User: How does this nanobody sit on its target, an HRDC domain-containing protein from Mucilaginibacter?

Target: KALNARPNEEFFQLLLVWREARAAENGVMPNMLLSEQTAATIAEKLPGTLKALSGIKGVGAQKANQHGPELIAMIRVYQQELLGIDTEQGSLF

Starting nanobody: QVQLVETGGGLVQPGGSLRLSCTASGFTLSDYYTTWYRQAPGKQRELVAVISSGSNAANYTDSVRGRFTISRDNTKNMVYLQMNSLKPEDTAVYYCNVVSSASWGQGTQVTVSS

Co-folded model of the target and the binder:
Amino acid sequence: KALNARPNEEFFQLLLVWREARAAENGVMPNMLLSEQTAATIAEKLPGTLKALSGIKGVGAQKANQHGPELIAMIRVYQQELLGIDTEQGSLF
Amino acid sequence: QVQLVETGGGLVQPGGSLRLSCTASGFTLSDYYTTWYRQAPGKQRELVAVISSGSNAANYTDSVRGRFTISRDNTKNMVYLQMNSLKPEDTAVYYCNVVSSASWGQGTQVTVSS
Repeated sequence: KALNARPNEEFFQLLLVWREARAAENGVMPNMLLSEQTAATIAEKLPGTLKALSGIKGVGAQKANQHGPELIAMIRVYQQELLGIDTEQGSLF
Repeated sequence: QVQLVETGGGLVQPGGSLRLSCTASGFTLSDYYTTWYRQAPGKQRELVAVISSGSNAANYTDSVRGRFTISRDNTKNMVYLQMNSLKPEDTAVYYCNVVSSASWGQGTQVTVSS
């Protein structure tokens, strides 16, 4: 079967395992913490701020405040790794 | 047996420094995004810092940026958190974990008090 790989497939899979771990800690079903559709949108857009994250359908302000700092840090590290940019070198632009 | 152990905590005065260590056994830590978290009494666990699986790419929560540094020594299967310019607000139990795990160690207590 042909694979139309979604953008940033490795990060999408990371979000799925992340949500399983956080859902287990919170005693909720994984979809209640973060649906697969919402995870796919996050992987596609790679929101770098709390505002951008909270604007994604399925996240909202409450989830963004609760999980946003961790998600954004993961996103920023993933982007740096993809581009090969070491943040210790200072501003990207 | 898969295990993460945090060490290096202690009592320090404001402005002091500590280096925390995260030691992994039973798996290769550099295969994963590794994160330091902290939890103060009565508060939820919060992110402190994250380091990539394959490089020195790192990110920090705003309250510690410029003061804390996450780093890795793959030859020892360890991740570190260098904490400088410590403030009373940094008082917490510090945990390391990989982002895909819901299993937490006991953590290491950091207390910043005069």

Model: It lies across the target's helices. Numbering each chain sequentially, binder Tyr33, Val50 and Val99 cover a hydrophobic patch of target Leu14, Ala73, Met74 and Val77. Framework residues Tyr37, Arg45 and Trp104 reach target Glu70 and Glu25. Every structure and effect here comes from a prediction, not a measurement.

User: Does mutating serine 101 to aspartate improve binding?

Model: No, a large regression is predicted. Ser101's backbone hydrogen-bonds to target Arg22, whereas the variant has no reliable pose. Repulsion from target Glu25 is one possible cause.

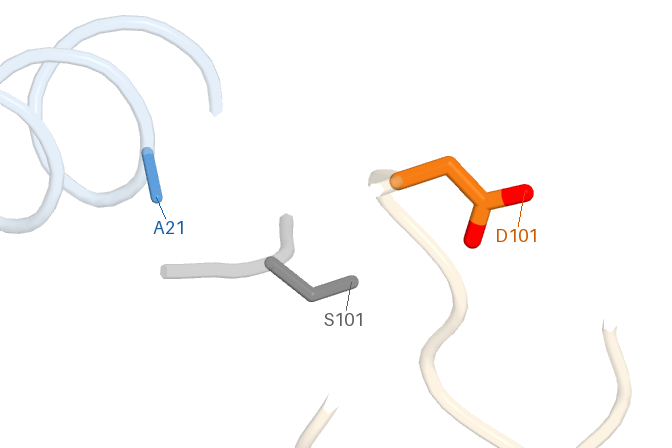
Serine 101 to aspartate, overlaid on the earlier pose near target Ala21, with the old side chain gray, the new orange and the target blue. Throughout, dashed lines are the polar contacts of just the one model drawn; a bond that most other predictions lack is treated as absent in the text.

User: Tyrosine 33 to leucine: tighter, looser or the same?

Model: Looser, in the prediction. Tyr33 rests on target Leu14 and Val77 and hydrogen-bonds to Glu81, while leucine reaches only Met74. The ring's breadth and its hydroxyl probably both help.

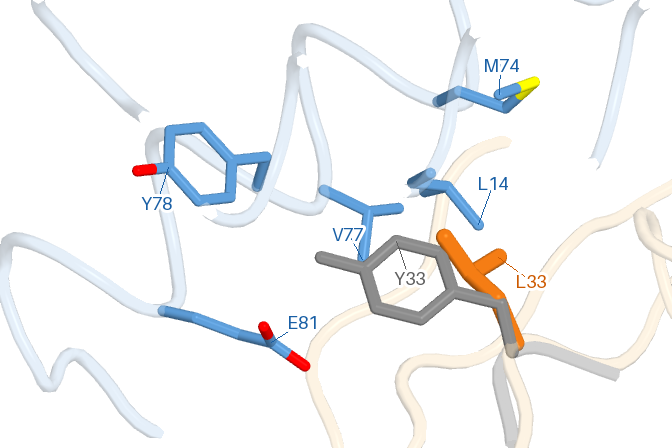
Tyrosine 33 to leucine, with target Leu14, Met74, Val77, Tyr78 and Glu81.

User: With valine 99 to histidine, is binding tighter or looser than for the best design so far?

Model: Looser, as modelled. Val99 nestles against target Leu14 and Met74. The histidine variant cannot be placed confidently, perhaps because a ring fits poorly here.

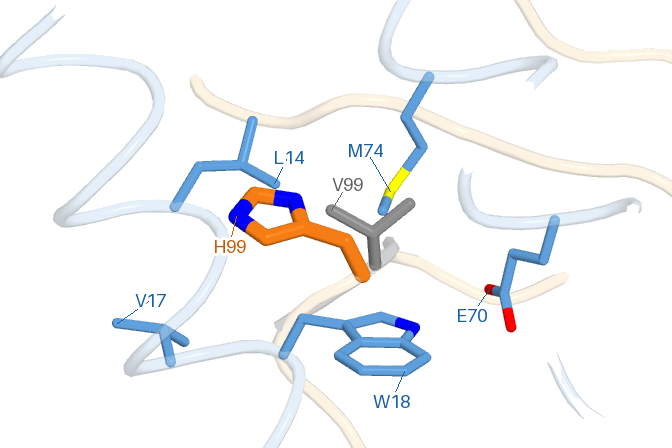
Valine 99 to histidine, with target Leu14, Val17, Trp18, Glu70 and Met74.

User: What does asparagine 59 to tryptophan do?

Model: It strengthens predicted binding and is kept. Both side chains touch target Ala73 and Arg76, but the indole plausibly covers them more fully, outweighing a few contacts lost elsewhere.

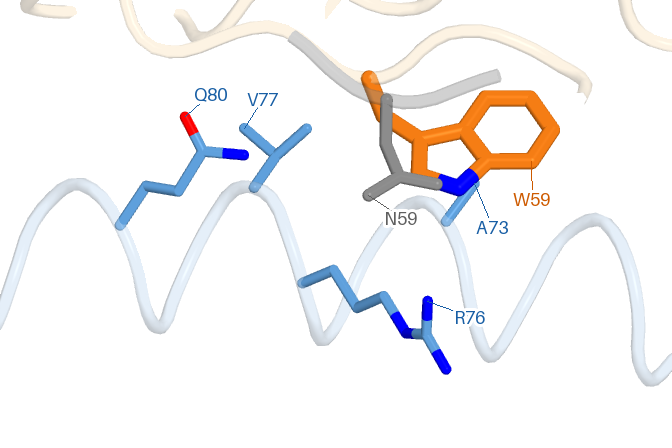
Asparagine 59 to tryptophan, with target Ala73, Arg76, Val77 and Gln80.

User: Is serine 52 to glycine an improvement?

Model: Yes, a predicted improvement, carried forward with Trp59. Serine's hydrogen bond to target Glu81 goes, but binder Ser53 and Ser55 now bond to that glutamate and Tyr33 leans against it. Removing the side chain seems to let the loop settle around Glu81.

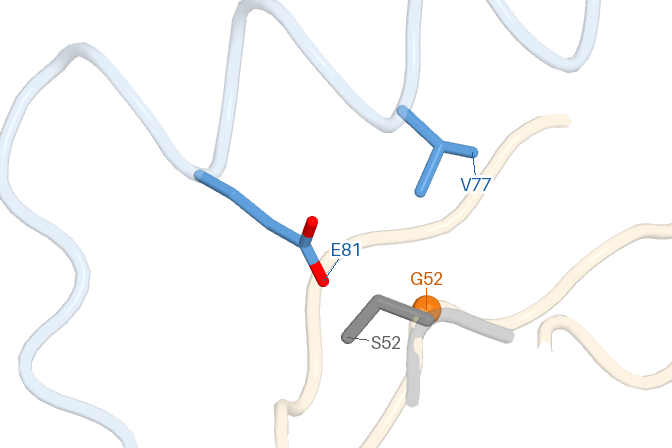
Serine 52 to glycine, with target Val77 and Glu81.

User: What is the verdict on aspartate 31 to asparagine with serine 101 to isoleucine?

Model: Looser, by prediction. Position 31 has no lasting target contact either way. Ile101 loses the backbone bond to target Arg22 and only grazes Ala21, Arg22 and Glu25. This round cannot separate the two mutations.

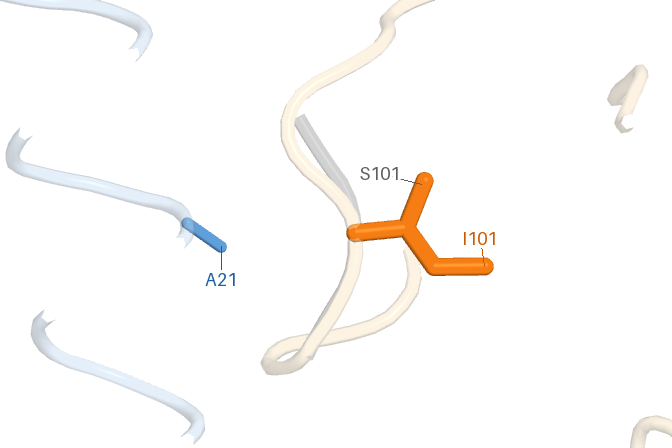
Serine 101 to isoleucine, with target Ala21.

User: Does alanine 58 to proline bind more tightly or more loosely?

Model: More loosely, the model says. Ala58's backbone hydrogen-bonds to target Gln80 in the best design so far, while proline just brushes Val77. Proline lacks an amide hydrogen and stiffens the backbone, and either could cost that bond.

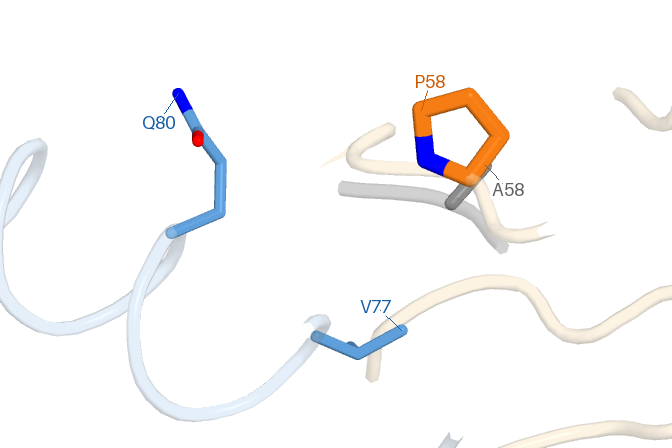
Alanine 58 to proline, with target Val77 and Gln80.

User: What do valine 50 to tyrosine and valine 99 to serine do together?

Model: They greatly weaken predicted binding. The valines rest on target Val77 and Met74 respectively, and the variant finds no dependable pose. Crowding at 50 or lost hydrophobic contact at 99 could be responsible.

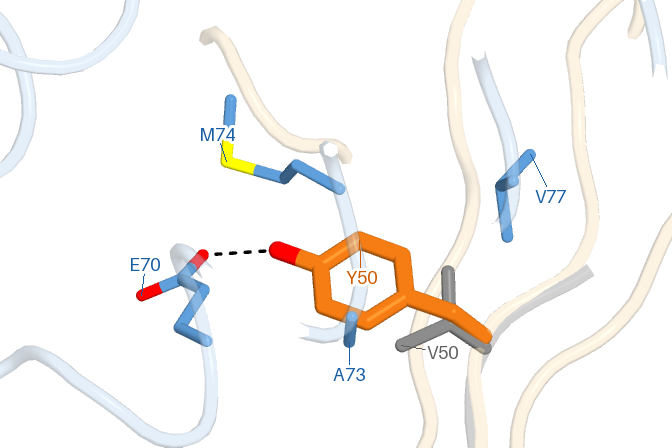
Valine 50 to tyrosine, with target Glu70, Ala73, Met74 and Val77.

User: Does valine 99 to tryptophan improve things?

Model: No, it is a computed regression. Tryptophan keeps target Met74 and adds Trp18 and Glu70, but binder Tyr33 loses a hydrogen bond to the backbone of target Tyr78. The bulk may disturb the neighbouring fit.

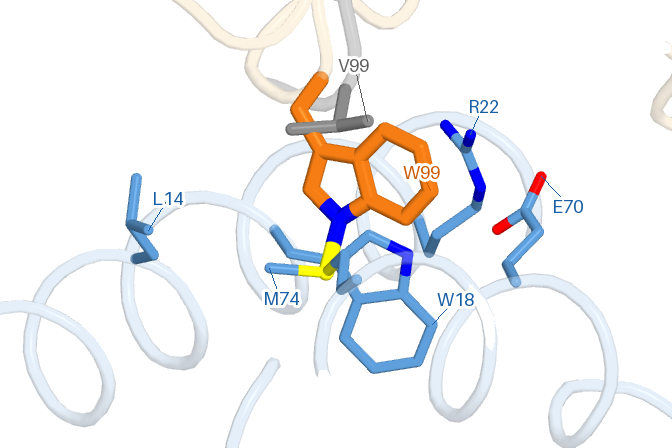
Valine 99 to tryptophan, with target Leu14, Trp18, Arg22, Glu70 and Met74.

User: Leucine 29 to phenylalanine: tighter, looser or the same?

Model: About the same, as predicted, so leucine stays. Neither side chain makes sustained contact with the target.

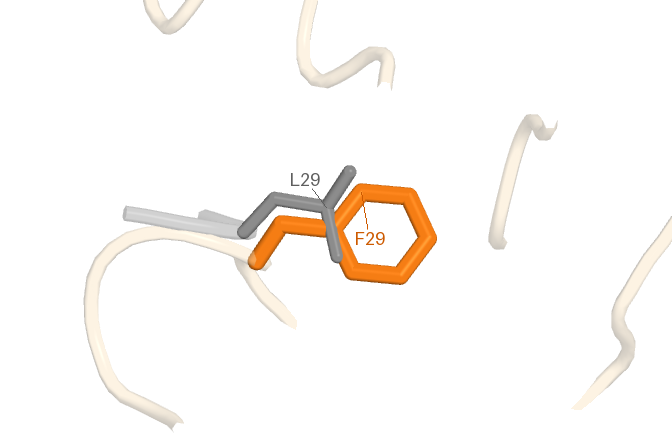
Leucine 29 to phenylalanine, with no target residue close enough to draw.

User: Does serine 101 to isoleucine alone bind more tightly or more loosely?

Model: More loosely, in the model. The backbone bond to target Arg22 disappears and the pose shifts. Binder Asn97 picks up Arg22 and CDR2 gains contacts, but these apparently fall short, with binder Arg45 also losing its salt bridge to target Glu25.

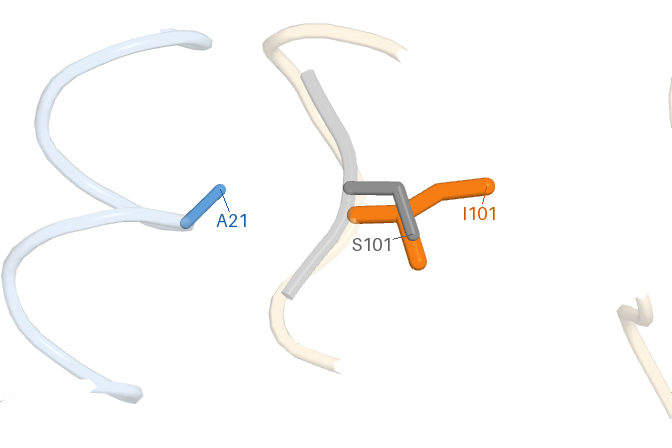
Serine 101 to isoleucine, with target Ala21.

User: What does valine 99 to glutamate do?

Model: Nothing notable: predicted binding holds steady, and valine stays. Glutamate trades target Met74 for Leu14 and Trp18. Its flexible chain may fit where rings struggle.

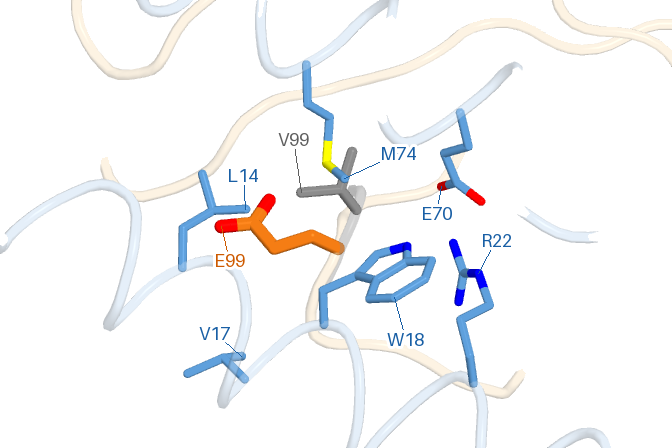
Valine 99 to glutamate, with target Leu14, Val17, Trp18, Arg22, Glu70 and Met74.

User: Is serine 101 to lysine an improvement?

Model: No, the prediction is a regression. Lysine only skims target Ala21, Arg22 and Glu25, forming no salt bridge. As with isoleucine, binder Asn97 takes over bonding to Arg22, and binder Arg45 lets go of Glu25.

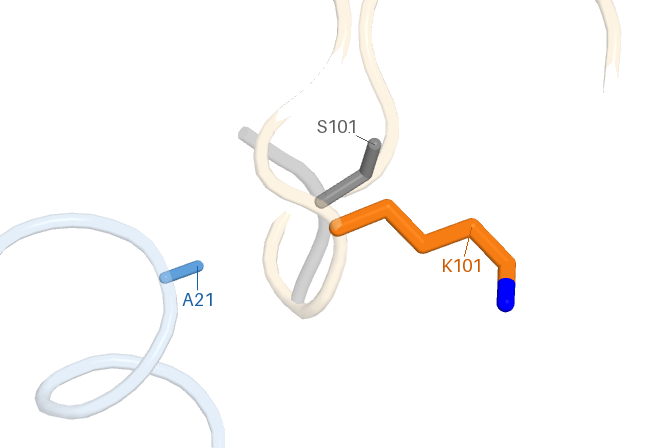
Serine 101 to lysine, with target Ala21.

User: And the verdict on tyrosine 32 to histidine with serine 101 to isoleucine?

Model: Tighter, as computed, and both mutations are kept. Position 32 has no stable target contact before or after, and Ile101 again sits at the fringe. Binder Asn97 bonds to target Arg22, Val99 gains target Glu70, and the Arg45 salt bridge goes. Since isoleucine alone fares worse, His32 matters in this pairing, though the contacts do not show why.

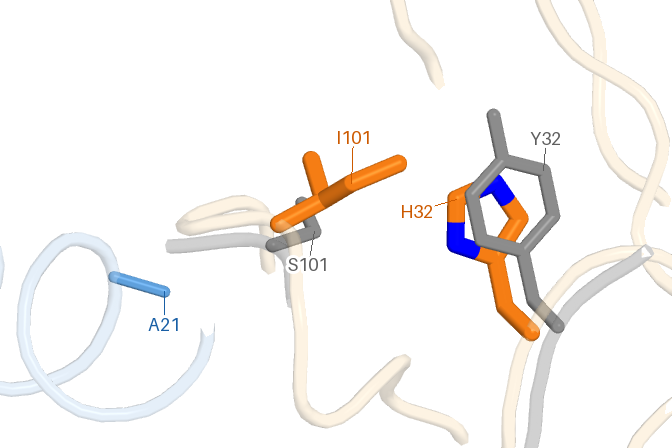
Serine 101 to isoleucine and tyrosine 32 to histidine, with target Ala21.

User: Does glycine 52 to proline bind more tightly or more loosely?

Model: Far more loosely, by prediction. Proline presses on target Val77 and Glu81, which glycine scarcely reaches, and binder Tyr33 stops resting against Glu81. That again suggests this spot needs room.

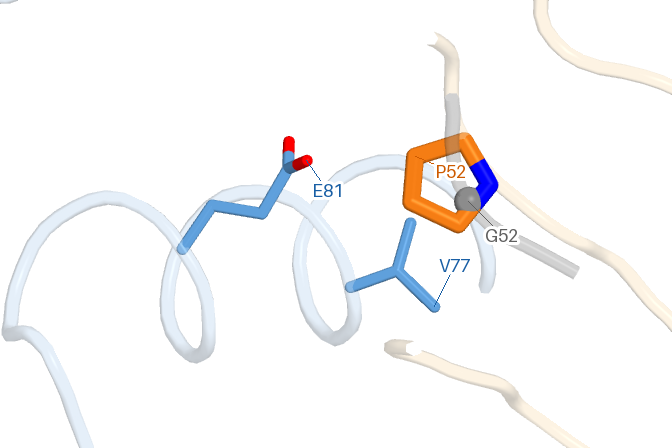
Glycine 52 to proline, with target Val77 and Glu81.

User: What does serine 53 to asparagine do?

Model: Modelled binding is about unchanged, so serine stays. Both bond to target Glu81 through the backbone, which probably makes the side chain secondary.

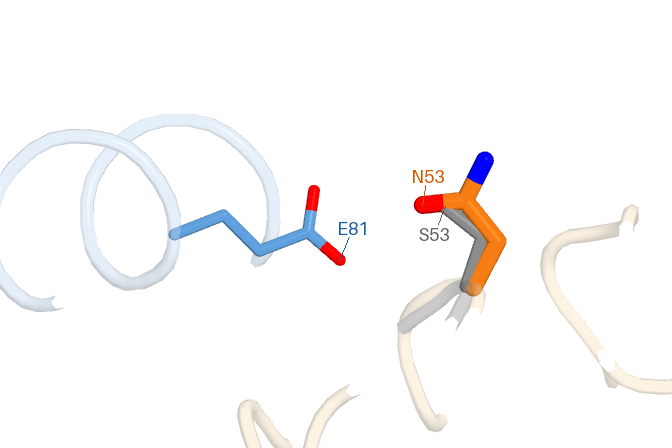
Serine 53 to asparagine, with target Glu81.

User: Is tyrosine 33 to isoleucine with serine 100 to isoleucine an improvement?

Model: No, a large predicted regression, with no trustworthy pose. Beforehand, Tyr33 spans target Leu14, Met74 and Val77 and bonds to Glu81 and Tyr78's backbone, while Ser100 touches target Val17. The earlier leucine result makes losing tyrosine a suspect, but neither mutation is isolated.

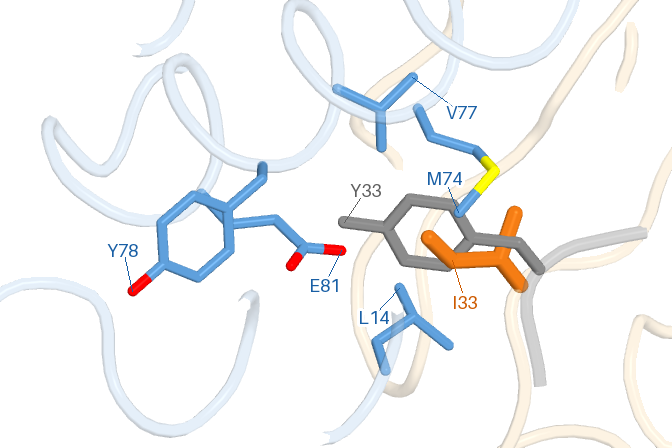
Tyrosine 33 to isoleucine, with target Leu14, Met74, Val77, Tyr78 and Glu81.

User: Which design is best overall?

Model: The one carrying His32, Gly52, Trp59 and Ile101. It has a confidently modelled interface and is predicted to bind far better than the start.

Final nanobody: QVQLVETGGGLVQPGGSLRLSCTASGFTLSDHYTTWYRQAPGKQRELVAVIGSGSNAAWYTDSVRGRFTISRDNTKNMVYLQMNSLKPEDTAVYYCNVVSIASWGQGTQVTVSS

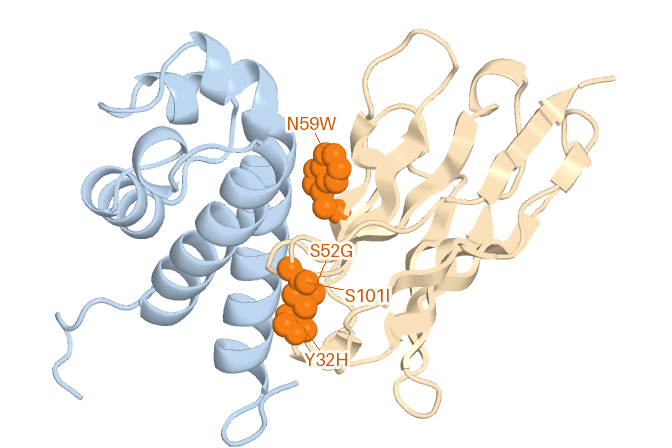
The final complex, target pale blue and binder pale orange, with side chains that differ from the start as orange spheres.

User: What does this target want from a binder?

Model: The predictions favor tyrosine at binder position 33, covering the target's hydrophobic patch while bonding to Glu81 and Tyr78's backbone. They favor tryptophan at 59 over target Ala73 and Arg76, and glycine at 52, with binder Ser53 and Ser55 holding target Glu81. Valines at 50 and 99 suit the patch, though 99 tolerates glutamate. Around it, binder Tyr37, Asn97 and Trp104 hydrogen-bond to target Glu70, Arg22 and Glu25 respectively.

The predictions disfavor proline at 52 or 58, rings at 99, an aliphatic replacement for Tyr33, and aspartate or lysine at 101, where isoleucine is favored only alongside His32.